# A minibinder at the edge of a PepSY sheet

The surface we are looking at belongs to a PepSY domain-containing protein from Acinetobacter. It offers an exposed strand edge, a hydrophobic patch on the adjoining sheet, and a helix to one side. Our 84-residue minibinder pairs its own strand with that edge and lays its first and third helices across the neighbouring surface.

Here is the target: MKKLGMLLLMLSSATVIQAEITTESIQTADRQTVAIGDRLEDMQNRMQASPIKMTSYSIPEKGLPATLAVDYTYEIANMQYVITVVDDHVSKIKTENLDGLRK

And here is the starting binder: SPPRRLFERLMLLVIAVIMHLMEEYGYEFDPKLIERVKEIIKKGMDPNTSDEEHKKLLRELFEVAKRIIRESGIVIRVTVDFRQ

Structure prediction before any mutation:
Amino acid sequence: MKKLGMLLLMLSSATVIQAEITTESIQTADRQTVAIGDRLEDMQNRMQASPIKMTSYSIPEKGLPATLAVDYTYEIANMQYVITVVDDHVSKIKTENLDGLRK
Amino acid sequence: SPPRRLFERLMLLVIAVIMHLMEEYGYEFDPKLIERVKEIIKKGMDPNTSDEEHKKLLRELFEVAKRIIRESGIVIRVTVDFRQ
């Protein structure tokens, strides 16, 4: 019991992992929803914050020229949101709790 | 205003992409495309530009950025950090 408890404590302190979660939607502080398929302007209006970081990158498309993705990174309260926009629409939403991370 | 602020941030990102392609890859842009980027920026930086105009200019700027990626054929990843 005590040896197992010590091992679990060691594993816990060595393996604390903050997971980035991909989701279909998020609820803003104003109880509005930002979701896959939203237009950029609607997402912007609902987030009511400015992104702290933006990243542009190429996405290859089979049989088509590569297209542009732009990741909009927000920090709101204790959460980070990375919202990916392609062709003026939200295509991906990732969330992460920042309480376990240092920036 | 949020639409103006987002436009300005996308503008900075697009400028960074253009500079990156020129400096790191020696890419030469179509002069007509560069002239269009300059016009979008000029309109977006006008103090009198409305929020609805910024939303339209934002879409135009995104389409120009997409054209740059498509025509250059260069795989890029460019980040601008706006913190402090």

All the structures and effects we discuss come from computational assessment of the interface, with nothing measured at the bench. Substitutions are always in the binder, and each design is compared with the running best, initially the starting sequence.

## 1. P3N

We begin in the first helix with P3N, which is predicted to be tolerated. Proline only grazes the target's Gln44, and asparagine only grazes its Glu41, so the position seems peripheral. With no gain, we keep the starting design.

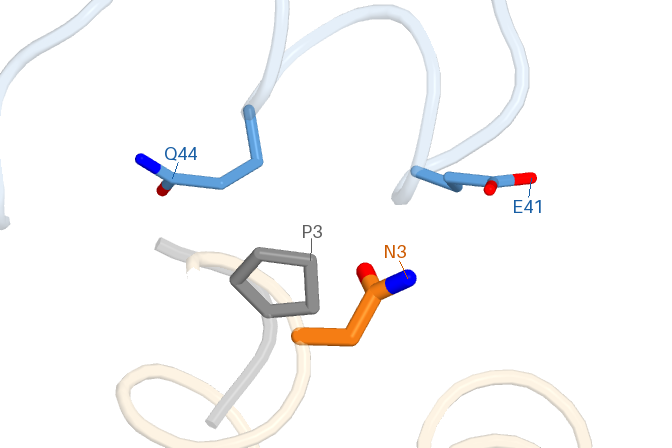
P3N beside target Glu41 and Gln44, with the old side chain gray, the new one orange and target residues blue. Each close-up shows one of several predicted models, with close polar atoms joined by dashes; a bond that most other predictions lack is treated as absent in the text.

## 2. L13I

Further along that helix, L13I is predicted to diminish binding sharply. Leucine rests against the target's Met54 and Ser56, whereas the isoleucine variant cannot be placed reliably. These side chains are equal in size, which suggests that the position of the branch matters.

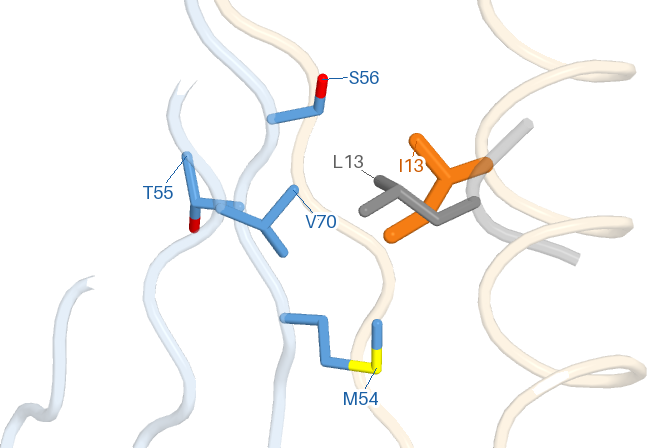
L13I with target Met54, Ser56 and Val70.

## 3. L13E, R77A, V78Y, F82Y

Together, L13E, R77A, V78Y and F82Y are expected to hurt badly. They put a charge where Leu13 meets target Met54, remove the side chain lying on target Thr55 and Tyr57, and alter two residues that pair with the strand edge. No trustworthy complex emerges, and we cannot apportion the blame.

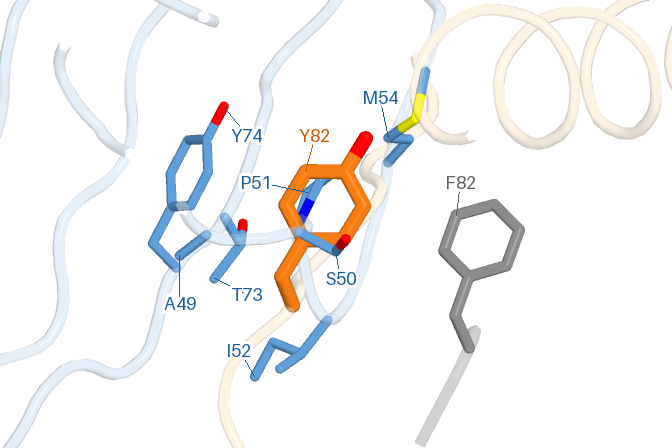
F82Y, overlaid on the earlier pose, near target Pro51, Ile52 and Met54.

## 4. R9M

R9M, in the first helix, makes little difference in silico. Arginine donates a hydrogen bond to the backbone of target Pro51; methionine gives that up and lies against the target's Ser50, Pro51 and Met54. Packing may compensate for the lost bond. The running best stays.

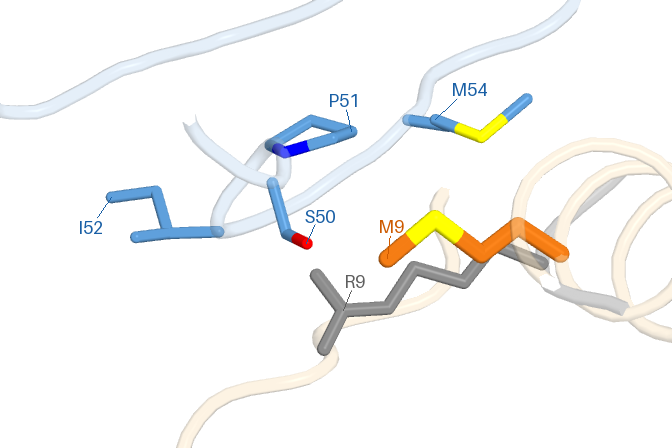
R9M with target Ser50, Pro51 and Met54.

## 5. P3N, R9Y, I69L, V78Y

Combining P3N, R9Y, I69L and V78Y is predicted to be damaging. Originally, Arg9 bonds to target Pro51, Ile69 touches target Leu68, and Val78 pairs with target Ser56. The new arrangement is uncertain. Since P3N is neutral alone, suspicion falls on the other three.

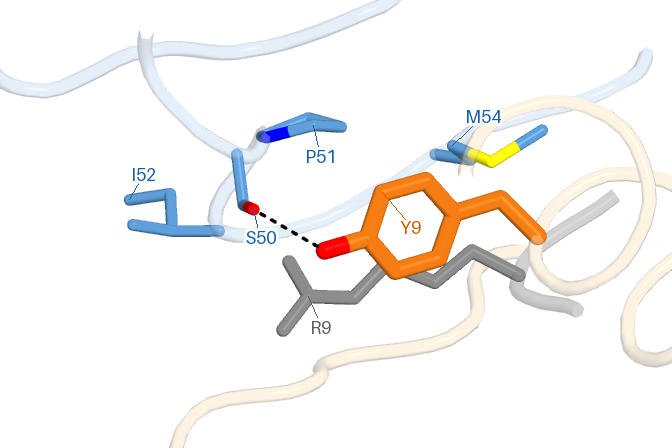
R9Y near target Ser50, Pro51 and Ile52.

## 6. R9I, K55Y, I74Y, V75L

The design carrying R9I, K55Y, I74Y and V75L underperforms in silico. Isoleucine cannot make arginine's bond to target Pro51, and tyrosine replaces a lysine lying against target Glu41. The two loop residues originally just brush target Ser58. Without a dependable structure, the cause stays open.

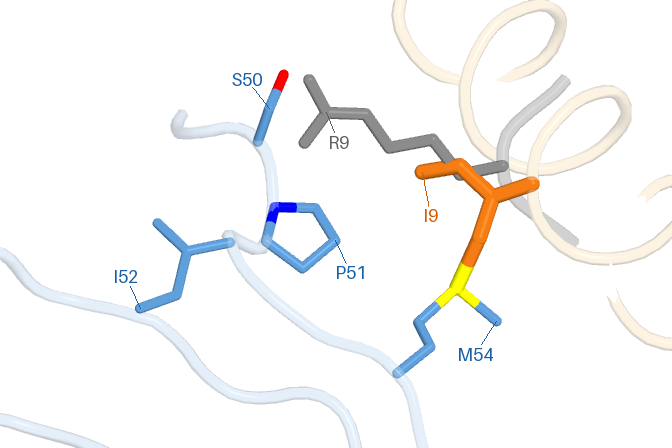
R9I near target Pro51, Ile52 and Met54.

## 7. K55L, R59E

In the third helix, K55L with R59E is predicted to diminish binding. Both original residues meet the target's Glu41, Arg59 through a salt bridge. Placing an acid opposite that acid could cause repulsion, though the variant's position is too uncertain to confirm it.

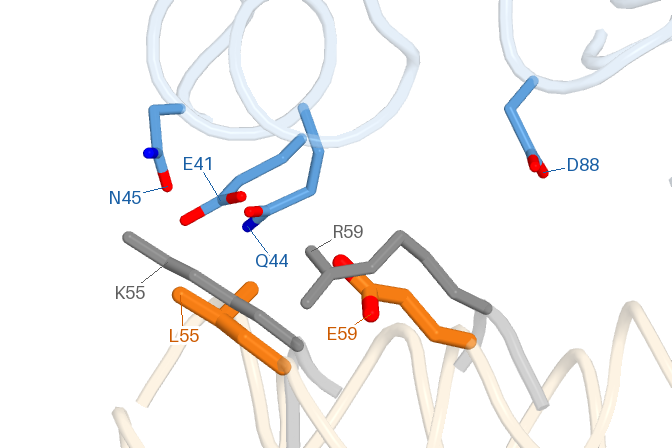
K55L and R59E with target Glu41, Gln44 and Asp88.

## 8. F62G, T79R

Pairing F62G with T79R is predicted to be severely damaging. Phe62 covers the target's Leu68, Val70 and Val85, while Thr79 hydrogen-bonds to its Thr55. We get no reliable placement. Glycine may loosen the binder's helix, and arginine may be repelled by target Lys53.

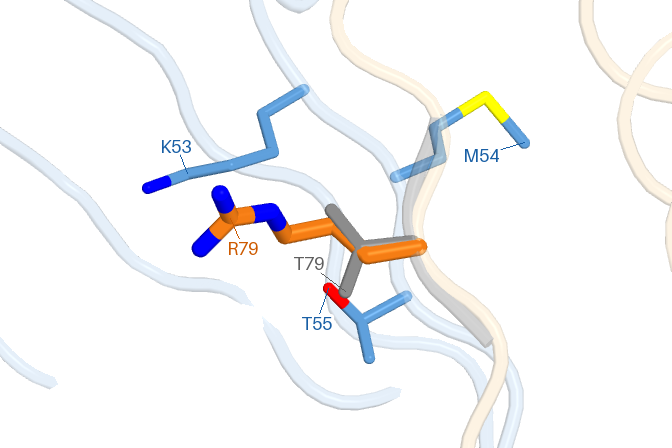
T79R opposite target Lys53, Met54 and Thr55.

## 9. I69V, R70M

Late in the third helix, I69V and R70M are predicted to boost binding substantially. Valine keeps the contact with target Leu68, and methionine keeps target Pro65 while also reaching its Thr67. Nearby, the binder's Ile76 gains contact with target Tyr57. A smaller residue beside an uncharged one may let this end settle, although neither is tested alone. We carry both forward.

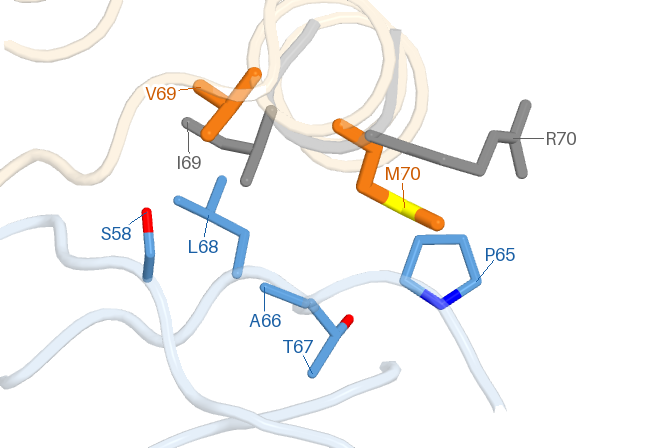
I69V and R70M with target Pro65, Thr67 and Leu68.

## 10. L10Y

On this new background, L10Y is expected to hurt. Either side chain reaches from the first helix to target Met54, but with tyrosine the binder loses contacts elsewhere, to the target's Pro51, Val70 and Leu40. Perhaps the ring is hard to accommodate among its present neighbours.

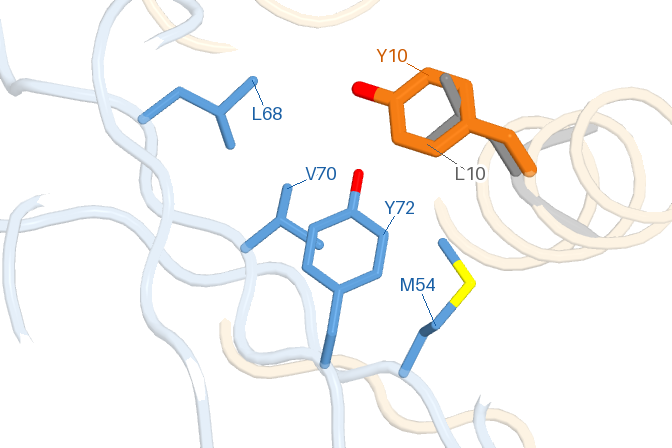
L10Y with target Met54, Val70 and Tyr72.

## 11. T79A, V80E, D81N, F82Y

A run of substitutions, T79A, V80E, D81N and F82Y, underperforms heavily in silico. This stretch normally pairs with the backbone of the target's Met54 and Ile52, and alanine cannot keep threonine's bond to target Thr55. Disturbed strand pairing is plausible, but there is no credible complex to inspect.

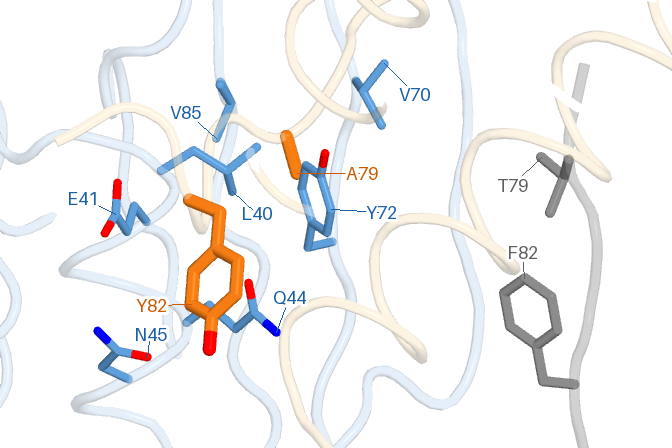
T79A and F82Y, overlaid on the earlier pose, with target Leu40, Gln44 and Tyr72.

## 12. I76H

In the loop before the binder's strand, I76H is predicted to be highly advantageous. Isoleucine already touches target Tyr57 and bonds through its backbone to target Ser58. Histidine preserves this and adds hydrogen bonds to the target's Ser56 and Ser58 side chains and its Ser56 and Tyr57 backbone. A polar ring appears to suit this hydroxyl-rich edge, and the design becomes our running best.

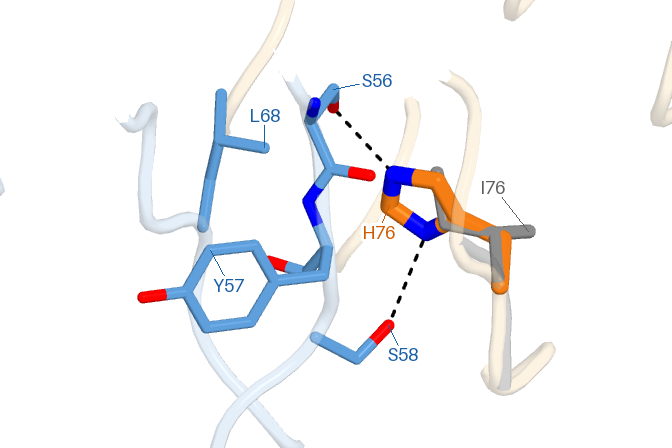
I76H against target Ser56, Tyr57 and Ser58.

## 13. F62K, M70K

Two lysines, F62K and M70K, leave predicted binding about level. Position 62 trades the target's Leu68, Val70 and Val85 for its Leu40, while position 70 still touches target Pro65. A new salt bridge from binder Lys66 to target Asp88 may offset lost packing. Neither substitution is kept.

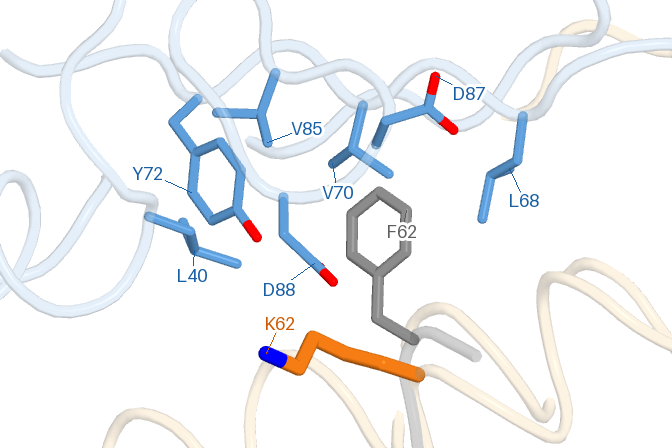
F62K among target Leu40, Leu68, Val70 and Val85.

## 14. H76Y

Back in the loop, H76Y is predicted to be tolerated. Tyrosine loses some of histidine's hydrogen bonds but retains one to target Ser56, and lies along the target's Ser56, Tyr57 and Ser58. Either polar ring seems to serve, and the running best is unchanged.

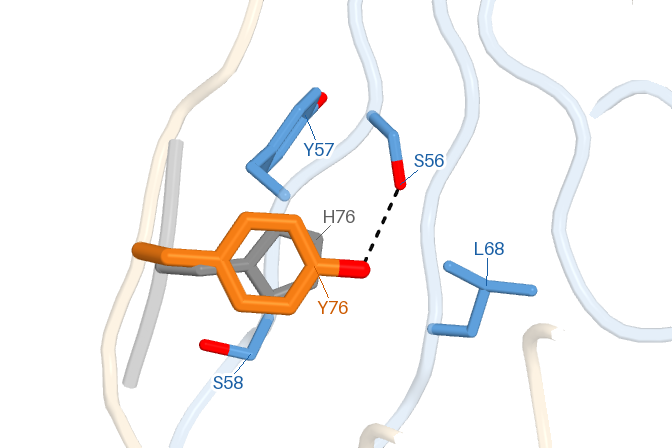
H76Y against target Ser56, Tyr57 and Ser58.

## 15. L10P, K66I

With L10P and K66I, we expect binding to suffer greatly. Leu10 normally contacts target Met54, and Lys66 lies by target Leu68, near an acidic patch. Proline probably disrupts the first helix, and isoleucine removes a charge, but the binder finds no convincing position that would let us check.

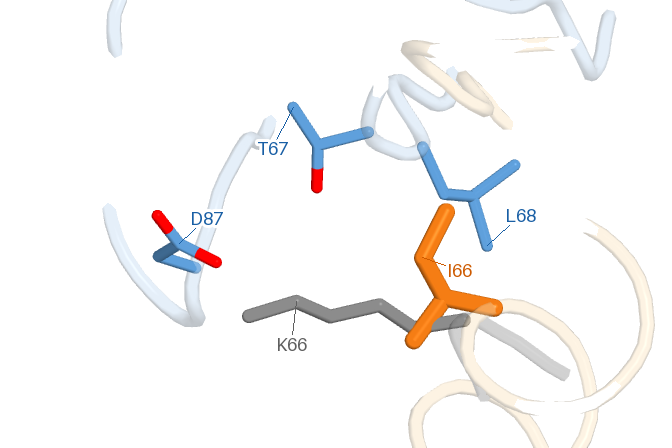
K66I, overlaid on the earlier pose, near target Thr67, Leu68 and Asp87.

## 16. L10Y, L58Q, F62I, H76Y

The combination of L10Y, L58Q, F62I and H76Y outperforms the running best in silico. Tyr10 stays on target Met54, and Gln58 exchanges packing against target Leu40 for a hydrogen bond to its Gln44. Ile62 makes only glancing contact, while Tyr76 lies along the strand edge. Binder Ala65 also gains target Leu68, and Lys66 forms a salt bridge with target Asp88.

Recall that L10Y alone is unfavorable on an earlier background. Shrinking residue 62 might make room for it, but no design isolates that idea. All four substitutions go forward.

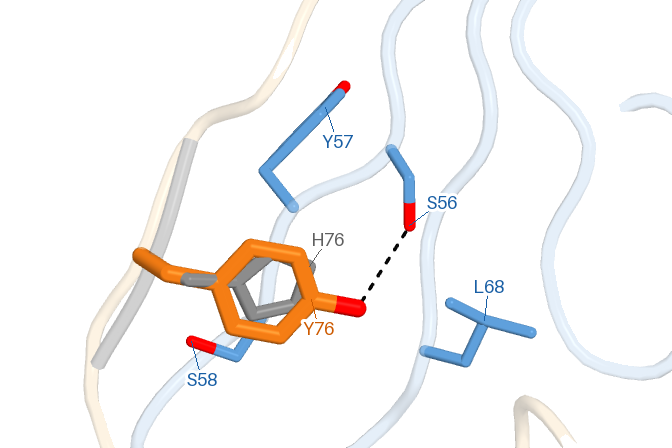
H76Y with target Ser56, Tyr57, Ser58 and Leu68.

## 17. R9E, M22R, K38M, V64I

Taken together, R9E, M22R, K38M and V64I are expected neither to help nor to hurt. Glutamate still touches target Pro51 but loses arginine's hydrogen bond, again suggesting that the bond is dispensable. The other three positions make no lasting target contact. We adopt none of them.

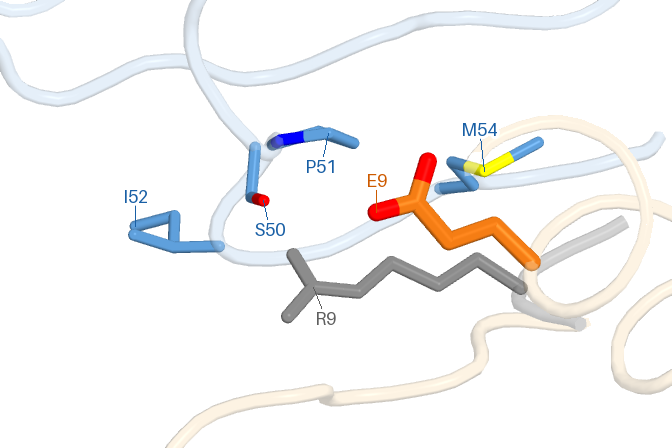
R9E beside target Ser50 and Pro51.

## 18. R59H, R83Q

Replacing two arginines, through R59H and R83Q, is predicted to be tolerated. Salt bridges to the target's Glu41 and Glu75 disappear, though Gln83 still rests on target Ile52. Relief of repulsion near target Lys53 may balance the loss. The running best keeps its arginines.

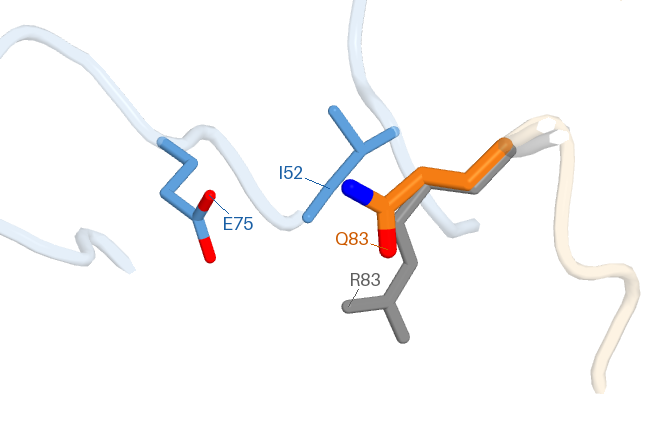
R83Q with target Ile52 and Glu75.

## 19. T79Q

On the binder's strand, T79Q has little computed effect. Glutamine preserves the hydrogen bond to target Thr55 and shifts its packing from the target's Lys53 to that threonine. Another polar side chain apparently does the same job, so we retain Thr79.

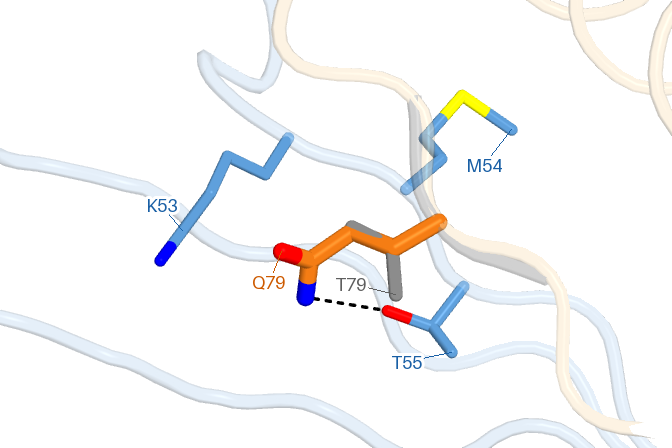
T79Q opposite target Lys53 and Thr55.

## What this target wants

The best design overall is number 16, predicted to bind far better than the start. Relative to that sequence, it carries L10Y, L58Q, F62I, I69V, R70M and I76Y.

Its sequence is: SPPRRLFERYMLLVIAVIMHLMEEYGYEFDPKLIERVKEIIKKGMDPNTSDEEHKKLQRELIEVAKRIVMESGIVYRVTVDFRQ

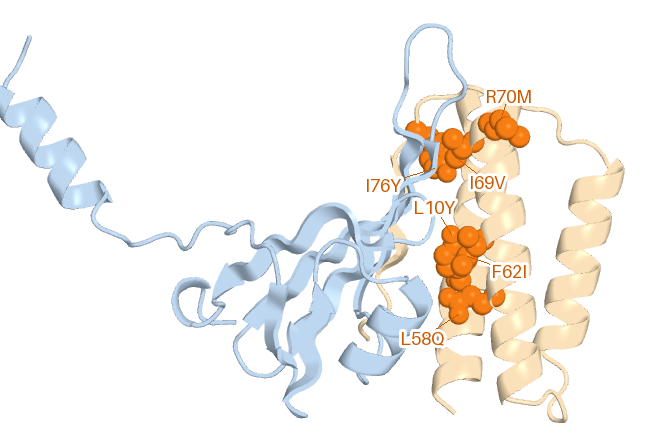
The final complex, with the target pale blue, the binder pale orange and side chains that differ from the start as orange spheres.

The predictions favor a binder that extends the target's sheet, with binder positions 76, 78, 80 and 82 pairing with the target's Ser58, Ser56, Met54 and Ile52. The clearest side-chain preference is for a hydrogen-bonding ring, histidine or tyrosine, at 76. At 79, either threonine or glutamine can engage target Thr55.

On the binder's helices, they favor leucine at 13 against target Met54, and valine at 69 with methionine at 70 near the target's Pro65 to Leu68 stretch. Tyrosine at 10 is favored only in company, here with Gln58, Ile62 and Tyr76. Positions 9 and 62 allow some variety, and the salt bridges from 59 and 83 appear expendable.

They argue most directly against isoleucine at 13. With less certainty, because these substitutions come in groups, they also discourage proline or glycine within the contacting helices, an acid facing target Glu41, and tyrosine at 78 or 82 or glutamate at 80 along the paired strand.